# Shaping a minibinder against a Meloidogyne deaminase domain

The binder covered a patch of the CMP/dCMP-type deaminase domain-containing protein from Meloidogyne, formed by one face of a helix and the loops beside it. The surface mixed exposed hydrophobic side chains with polar and charged ones.

Target sequence: MTSDLLFINESFRLAQKAYDLQEVPVGCVFVFDGLIIGRGHNEVNKTKNPTRHAEFVAIDQANDWCCENGKDFQEVMEQTTVYVSLEPCIMCSSALYQLKIKRLLFGAKNLRFGGI

Starting binder, a helical design of 71 residues: QSIRHRALGILLEHQMAFFSFSEGASPERLAEAEEMSDRIMDALEEVMKTDTEASLERLRALADEFEEFAQ

Folding the sequences together gives this model.
Amino acid sequence: MTSDLLFINESFRLAQKAYDLQEVPVGCVFVFDGLIIGRGHNEVNKTKNPTRHAEFVAIDQANDWCCENGKDFQEVMEQTTVYVSLEPCIMCSSALYQLKIKRLLFGAKNLRFGGI
Amino acid sequence: QSIRHRALGILLEHQMAFFSFSEGASPERLAEAEEMSDRIMDALEEVMKTDTEASLERLRALADEFEEFAQ
Repeated sequence: MTSDLLFINESFRLAQKAYDLQEVPVGCVFVFDGLIIGRGHNEVNKTKNPTRHAEFVAIDQANDWCCENGKDFQEVMEQTTVYVSLEPCIMCSSALYQLKIKRLLFGAKNLRFGGI
Repeated sequence: QSIRHRALGILLEHQMAFFSFSEGASPERLAEAEEMSDRIMDALEEVMKTDTEASLERLRALADEFEEFAQ
């Protein structure tokens, strides 16, 4: 899938950005209708909150996008593919499950801490 | 950059290489790659536990071994 490669590579670029900022190198994008509607990388230093993972940052942006574009958040999430550089932890996996996202792809399996 | 942070950089490099390799790998080669990734994850845990240059060098060596395998 050419578009899957494009978007997973964007999650890796966000992970690299987090690494350069001395954050844990995880990046995440939410894609709806071919558009990136949410981008996130780990922001522990920025927020001083060690649970602010890339996935939650991206969720917040996707929610803002829905509000700004007059879209129903739940309906958009059910048509959204999520790309993340590393398999989500249990907390992030639970959030994505509850959002009923259409599809999840990750760049690497998180064998030690993954929730999927 | 701290030793632990440098280890996370090596992990990111490995994740990208593994993803690229996995796109065309046979089931047999993929199974071997997954075993190598397991050893890399073990080495990463050792870096996080010991915080030593020696453990970081072992992690780097295993990640380099994967790169050679994937070519």

All structures and binding effects here came from computer prediction, not from experiments. Each trial made replacements in the best binder so far, called the reference, and was compared with it.

## Trial 1

Gly9→Ala and Met41→Ile changed residues that grazed the target's Tyr19 and Arg112, respectively, while Asp42→Tyr changed one with no stable partner. The predicted effect was negative, and the model could not place the binder reliably. Such faint original contacts did not explain the loss.

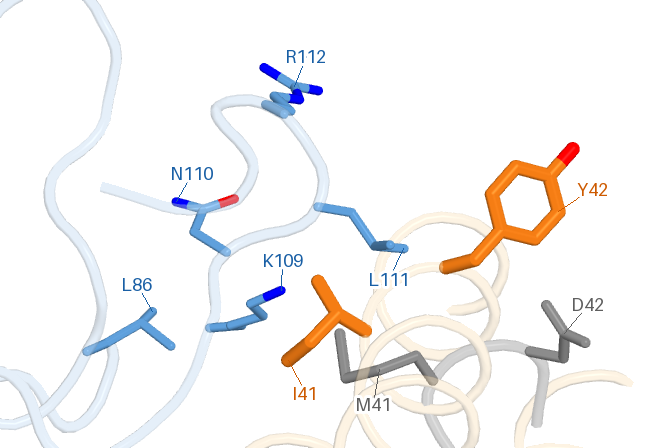
Met41→Ile and Asp42→Tyr near target Leu111 and Arg112, with old side chains in gray, new ones in orange and target residues in blue. Each close-up shows one of several predicted models, with close polar atoms joined by dashes; the text counts only contacts that most of the models share.

## Trial 2

Leu8→Phe, Leu12→Ile and Phe19→Ile all lay in the first helix. Leu8 had rested on target Val24 and Pro25, Leu12 on target Ala15 and Gln16, and Phe19 on target Leu5, Ile8, Phe12 and Gly107. The variant scored below the reference, with no dependable pose. All three stayed hydrophobic, so shape probably mattered here.

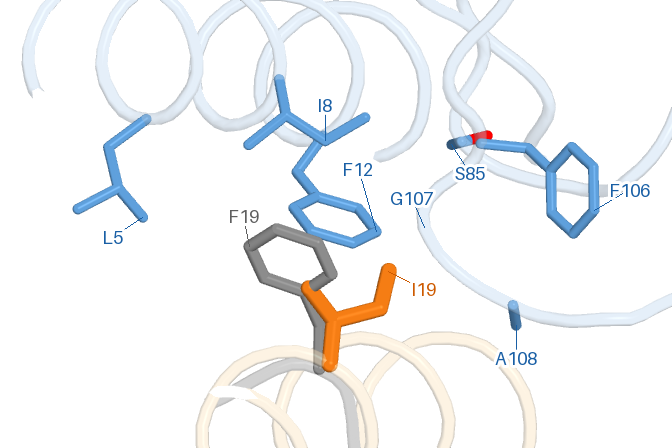
Phe19→Ile, overlaid on the earlier pose, with target Leu5, Ile8 and Phe12.

## Trial 3

Gln15→Met altered a residue lying against target Phe12 and Ala108, and Ser37→Asn one in the second helix with no lasting contact. The predicted effect was neutral, so the reference stayed. Met15 reached target Pro25, Ser85, Leu86 and Ala108, and Asn37 hydrogen-bonded to the backbone of target Lys109. New contacts alone did not guarantee a gain.

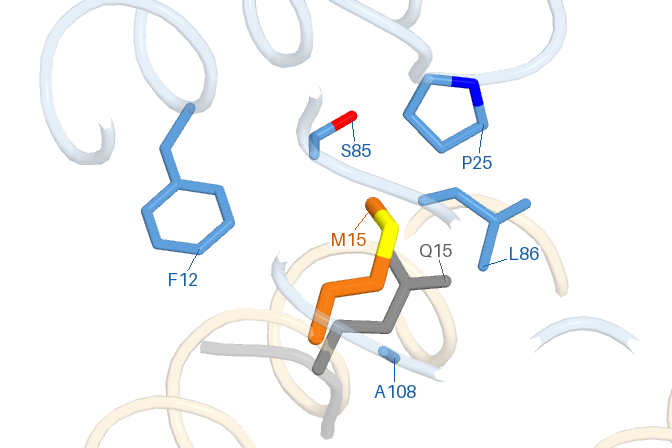
Gln15→Met with target Pro25, Ser85, Leu86 and Ala108.

## Trial 4

His5→Glu replaced a ring that met target Tyr19 and Gln22 and hydrogen-bonded to the former's backbone. Leu8→Trp enlarged the side chain over target Val24 and Pro25. The pair was computed to be unfavorable, and the placement became uncertain. A charged glutamate cannot donate that hydrogen bond, and tryptophan may have been too bulky.

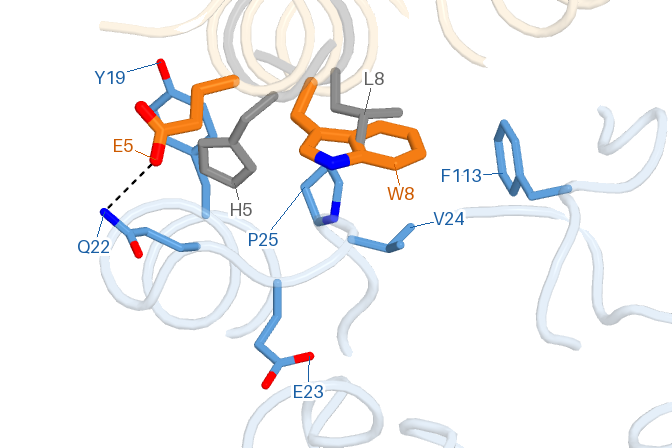
His5→Glu and Leu8→Trp with target Tyr19, Gln22, Val24 and Pro25.

## Trial 5

Leu8→Tyr, at the contact with target Val24 and Pro25, was combined with Gln15→Met and Ser37→Asn from trial 3. This gave a predicted gain, and all three entered the reference.

Tyr8 kept leucine's partners and also touched target Tyr19 and Glu23, while Met15 and Asn37 behaved as before. Since only Tyr8 distinguished this variant from trial 3, it earned the credit in this background. Its broad ring and polar tip probably suited a site where hydrophobic residues bordered a glutamate.

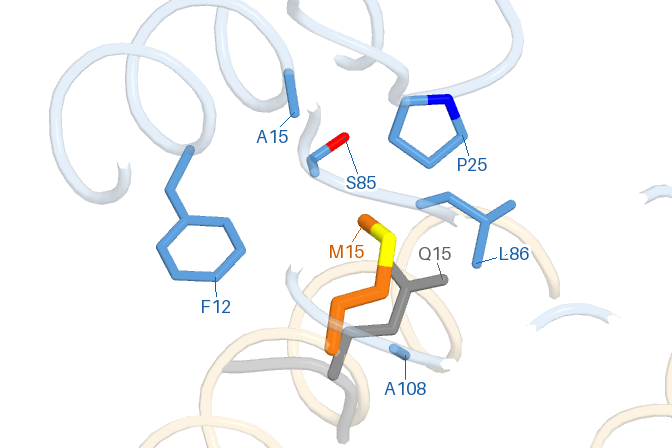
Gln15→Met with target Phe12, Pro25, Ser85 and Leu86.

## Trial 6

Met15→Tyr replaced the chain reaching target Pro25, Ser85, Leu86 and Ala108, and Leu44→Phe a residue without a stable contact. A predicted loss followed. Tyr15 lay against target Phe12, Gly107 and Ala108, while Phe44 found no partner. The binder shifted, and its Tyr8 lost target Tyr19 and Glu23. Perhaps the rigid ring could not follow methionine's path.

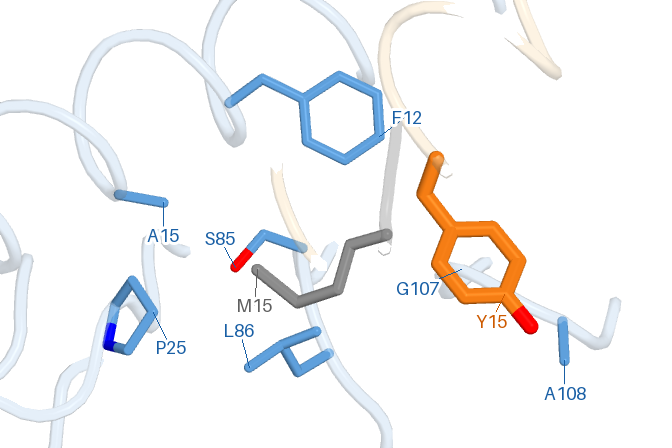
Met15→Tyr with target Phe12, Pro25, Gly107 and Ala108.

## Trial 7

Phe18→Leu shrank a side chain resting on target Ala108, and Leu44→Lys charged one with no consistent target contact. The variant scored far below the reference and could not be positioned with confidence. Losing the ring may have weakened packing on Ala108, or lysine may have disturbed the binder's own fold.

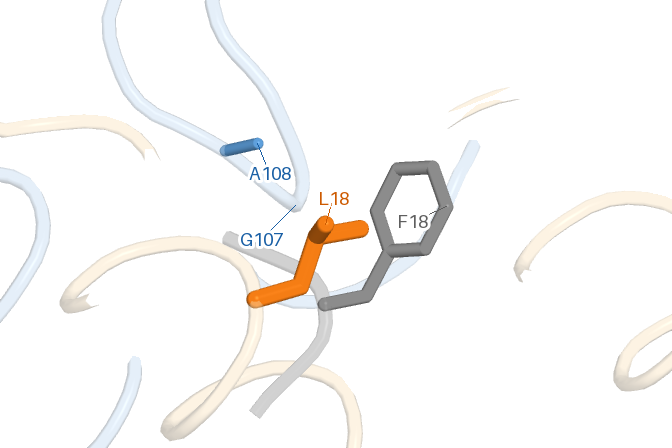
Phe18→Leu beside target Gly107 and Ala108.

## Trial 8

Leu12→Ser changed a residue nestled among target Ala15, Gln16, Tyr19 and Pro25. Asp38→Leu changed one that just brushed target Leu111. The predicted effect was strongly negative, with no reliable pose. Small, polar serine would leave a gap in the middle of the interface, making it the likelier cause.

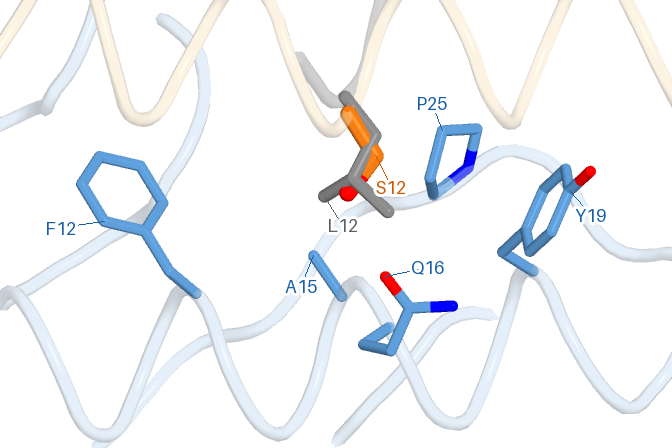
Leu12→Ser with target Ala15, Gln16, Tyr19 and Pro25.

## Trial 9

His5→Gln altered hydrogen bonding and packing with target Tyr19 and Gln22, and Leu12→Phe enlarged the central leucine. Met41→Phe replaced a chain that skimmed target Leu86 and the loop around Lys109. The result was a large predicted loss and an unsettled placement. Two added rings may have crowded the interface. Binder position 12 had now fared poorly with isoleucine, serine and phenylalanine, though never changed alone.

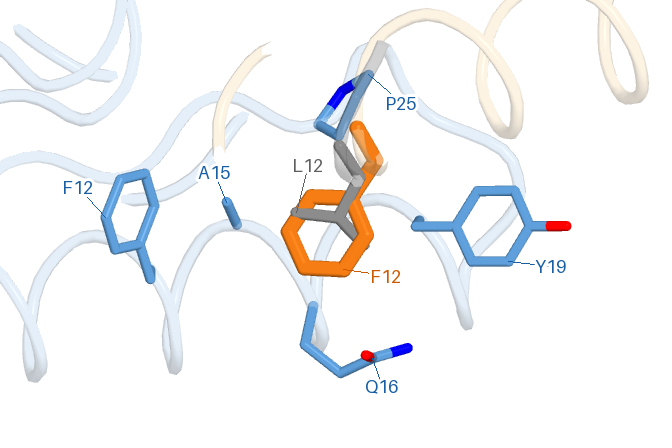
Leu12→Phe with target Phe12, Ala15, Gln16 and Tyr19.

## Trial 10

Phe19→Glu replaced the ring on target Leu5, Ile8, Phe12 and Gly107. Met41→Val shortened a lightly contacting chain, and Asp42→Phe replaced an acid now salt-bridged to target Arg112. The set was computed to be highly unfavorable, and no trustworthy pose emerged. Burying a charge on a hydrophobic patch and removing an ion pair could both have contributed.

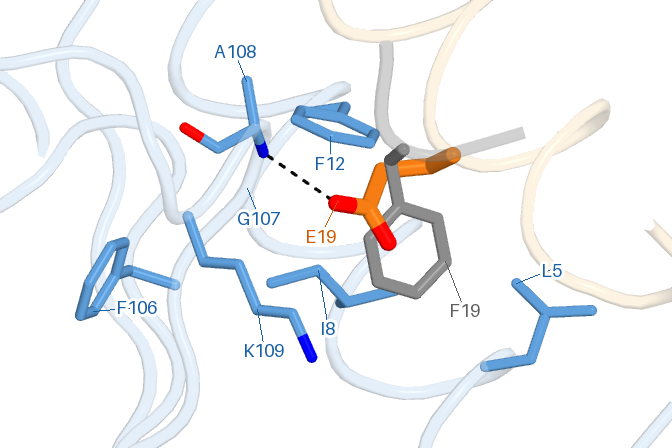
Phe19→Glu with target Leu5, Ile8, Phe12 and Gly107.

## Trial 11

Met16→Lys and Phe19→Tyr changed two residues touching target Phe12, the second also meeting target Leu5, Ile8 and Gly107. This variant scored far above the reference and replaced it.

Lys16 still lay against target Phe12, and the binder's new Tyr19 kept all its predecessor's partners except Leu5. Both side chains offer a nonpolar body with a polar end, which may suit a partly exposed patch. The contacts did not explain so large a gain, and neither replacement was tested alone.

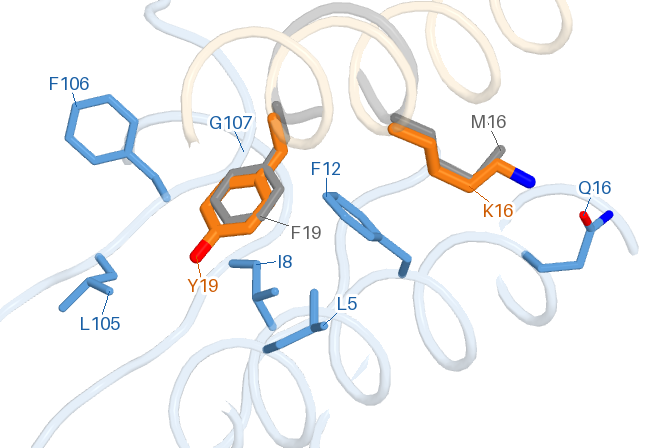
Met16→Lys and Phe19→Tyr with target Ile8, Phe12 and Gly107.

## Trial 12

His5→Phe swapped the ring on target Tyr19 and Gln22, and Lys16→Arg the chain on target Phe12. The predicted loss was large. Both kept those partners, and Arg16 added a hydrogen bond to target Gln16. However, the binder moved, and its Leu11 and Leu12 came off target Pro25. The new bond apparently could not make up for that central packing.

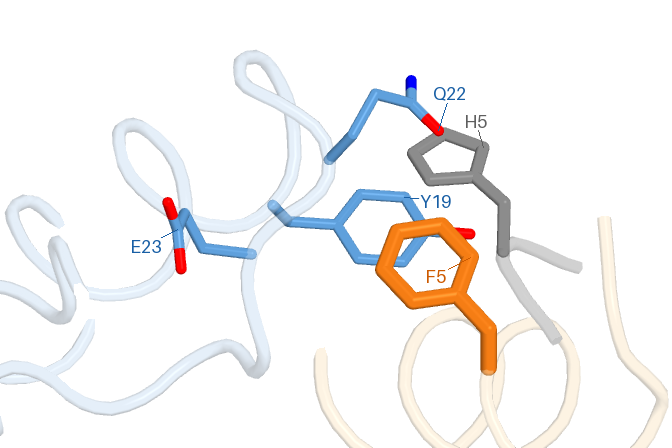
His5→Phe with target Tyr19, Gln22 and Glu23.

## Trial 13

Met15→Glu and Tyr19→Asp put acids where the binder had met target Pro25 and Leu86, and target Ile8 and Phe12, respectively. Leu44→Phe enlarged a residue now touching target Phe113. The predicted effect was sharply negative, leaving the pose undetermined. Carboxylates are costly to strip of water, and these hydrophobic sites probably offered little in return.

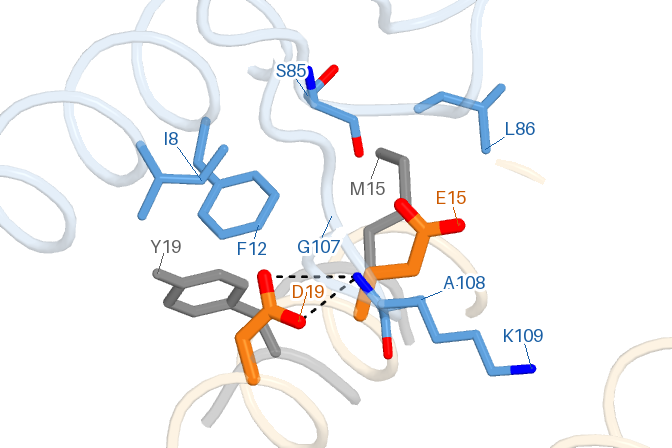
Met15→Glu and Tyr19→Asp with target Ile8, Phe12 and Leu86.

## Trial 14

Asn37→Ser reverted the residue hydrogen-bonded to the backbone of target Lys109, and Glu45→Leu replaced an acid that grazed target Arg112. The variant scored far below the reference. Neither new side chain held a target contact. Serine was probably too short to reach the backbone, and leucine gave up any attraction to the arginine, suggesting that polar contacts with this loop mattered.

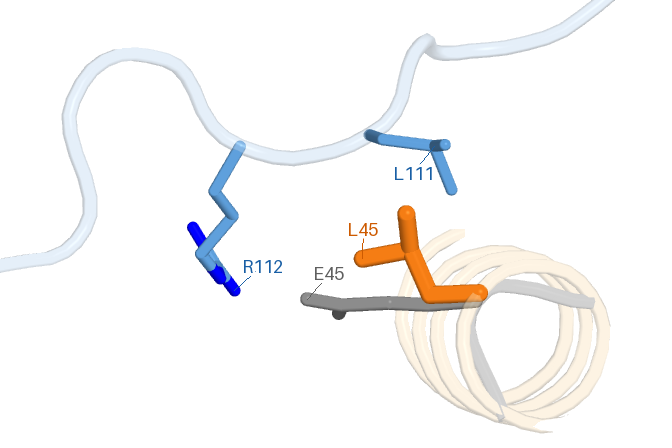
Glu45→Leu near target Leu111 and Arg112.

## Trial 15

Met15→Leu changed the chain extending to target Pro25, Ser85 and Leu86, and Phe18→Leu the ring on target Ala108. Together they were computed to be very unfavorable. Leu15 met only target Phe12 and Ala108, and Leu18 had no stable partner. The binder slid, losing its Asn37 hydrogen bond and its Leu11 and Leu12 contacts with target Pro25. Leucine seemingly lacked the reach needed at one or both sites.

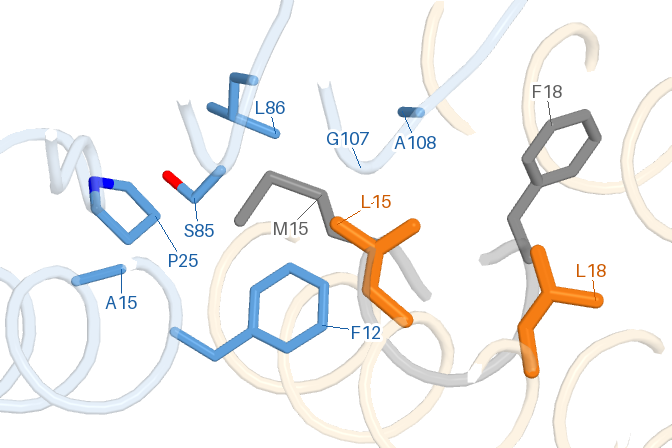
Met15→Leu and Phe18→Leu with target Phe12, Pro25 and Ala108.

## Trial 16

His14→Phe in the first helix and Leu59→Ala in the third changed residues with no regular target contact. The predicted effect was positive, and both were carried forward.

Phe14 settled on target Ala108, while Ala59 still had no partner. The binder's Glu34 gained a salt bridge to target Lys109, and its Met41 packed against target Leu86. The new ring plausibly extended the hydrophobic interface, though an indirect effect of Ala59 could not be excluded.

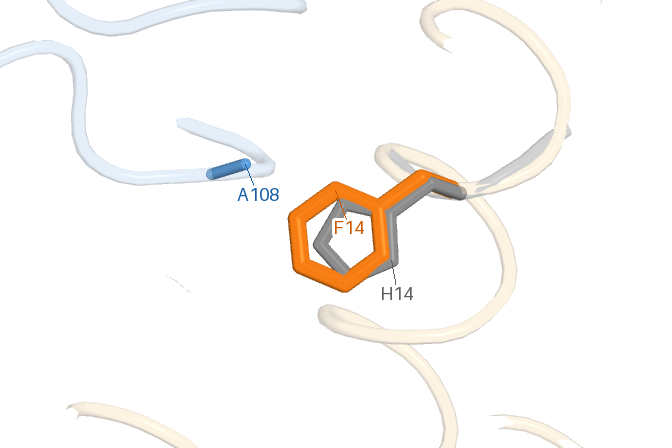
His14→Phe beside target Ala108.

## Trial 17

Ala17→Glu and Ser20→Met changed first-helix residues lacking stable target contacts. The variant scored about level with the reference and was not kept. Glu17 found no partner and Met20 only brushed target Leu5, suggesting that both sat outside the main interface.

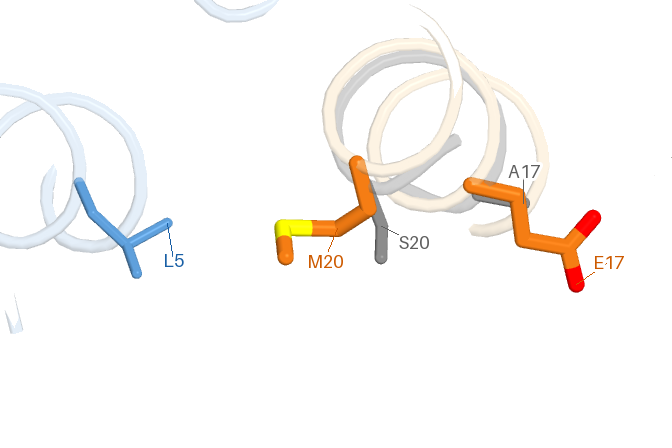
Ala17→Glu and Ser20→Met with target Leu5.

## Trial 18

Tyr8→Arg replaced the ring spanning target Tyr19 and Gln22 through Pro25, and Met15→Phe the chain on target Pro25, Ser85, Leu86 and Ala108. The outcome was a predicted loss. Arg8 retained only target Tyr19 and Pro25, whereas Phe15 kept methionine's partners and added target Phe12 and Ala15. Thinner coverage at binder position 8 was a plausible cause, though Phe15 might also have been a tight fit.

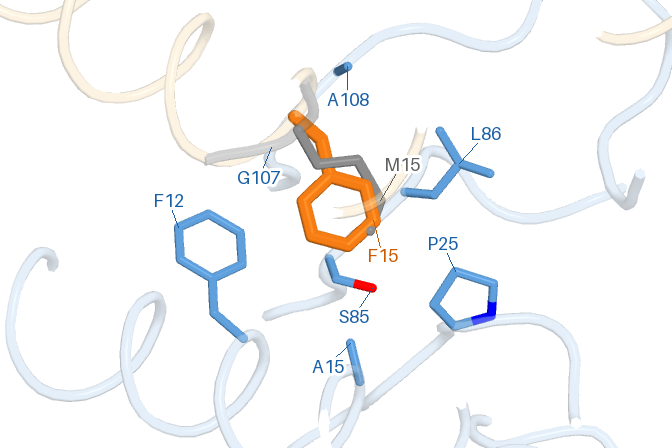
Met15→Phe with target Phe12, Ala15, Pro25 and Leu86.

## Trial 19

His5→Asn replaced the ring that met target Tyr19 and Gln22 and bonded to the former's backbone, while Leu44→Phe enlarged the contact with target Phe113. The pair scored far below the reference. Asn5 only grazed histidine's partners and lost the hydrogen bond, probably because it was too short. Phe44 stayed on target Phe113 and may have shared the blame, as binder Leu11 also lost target Leu86.

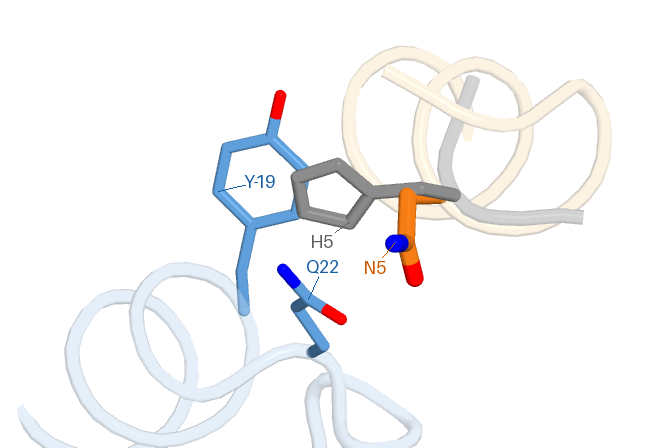
His5→Asn with target Tyr19 and Gln22.

## What the predictions favored

The best design came from trial 16 and scored far above the start, with a confidently modelled interface. It carried Leu8→Tyr, His14→Phe, Gln15→Met, Met16→Lys, Phe19→Tyr, Ser37→Asn and Leu59→Ala.

Final binder: QSIRHRAYGILLEFMKAFYSFSEGASPERLAEAEEMNDRIMDALEEVMKTDTEASLERARALADEFEEFAQ

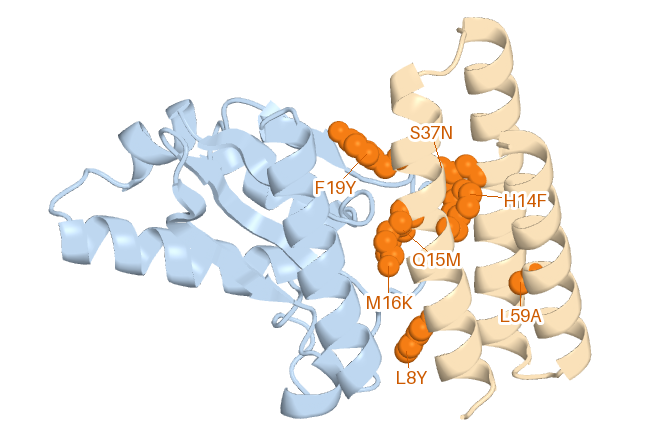
The final complex, with the target in pale blue, the binder in pale orange and side chains differing from the start as orange spheres.

Along the binder's first helix, the predictions favored histidine at position 5 for packing and hydrogen bonding to target Tyr19, and tyrosine at 8 across the loop ending in target Pro25. The center favored leucines at 11 and 12, flexible methionine at 15 reaching target Leu86, and phenylalanines at 14 and 18 near target Ala108. Against target Phe12, lysine at 16 and tyrosine at 19 did best as a pair.

In the binder's second helix, the favored pattern was Asn37 bonded to the backbone of target Lys109, acids at 34 and 42 paired with target Lys109 and Arg112, and Leu44, Glu45 and Met48 against target Phe113.

The predictions argued against acids on the hydrophobic patches, resizing binder Leu12, shortening side chains that reached the target's backbone, and replacements that pulled the first helix off target Pro25. Since replacements came in groups, most of these single-position preferences remained inferences.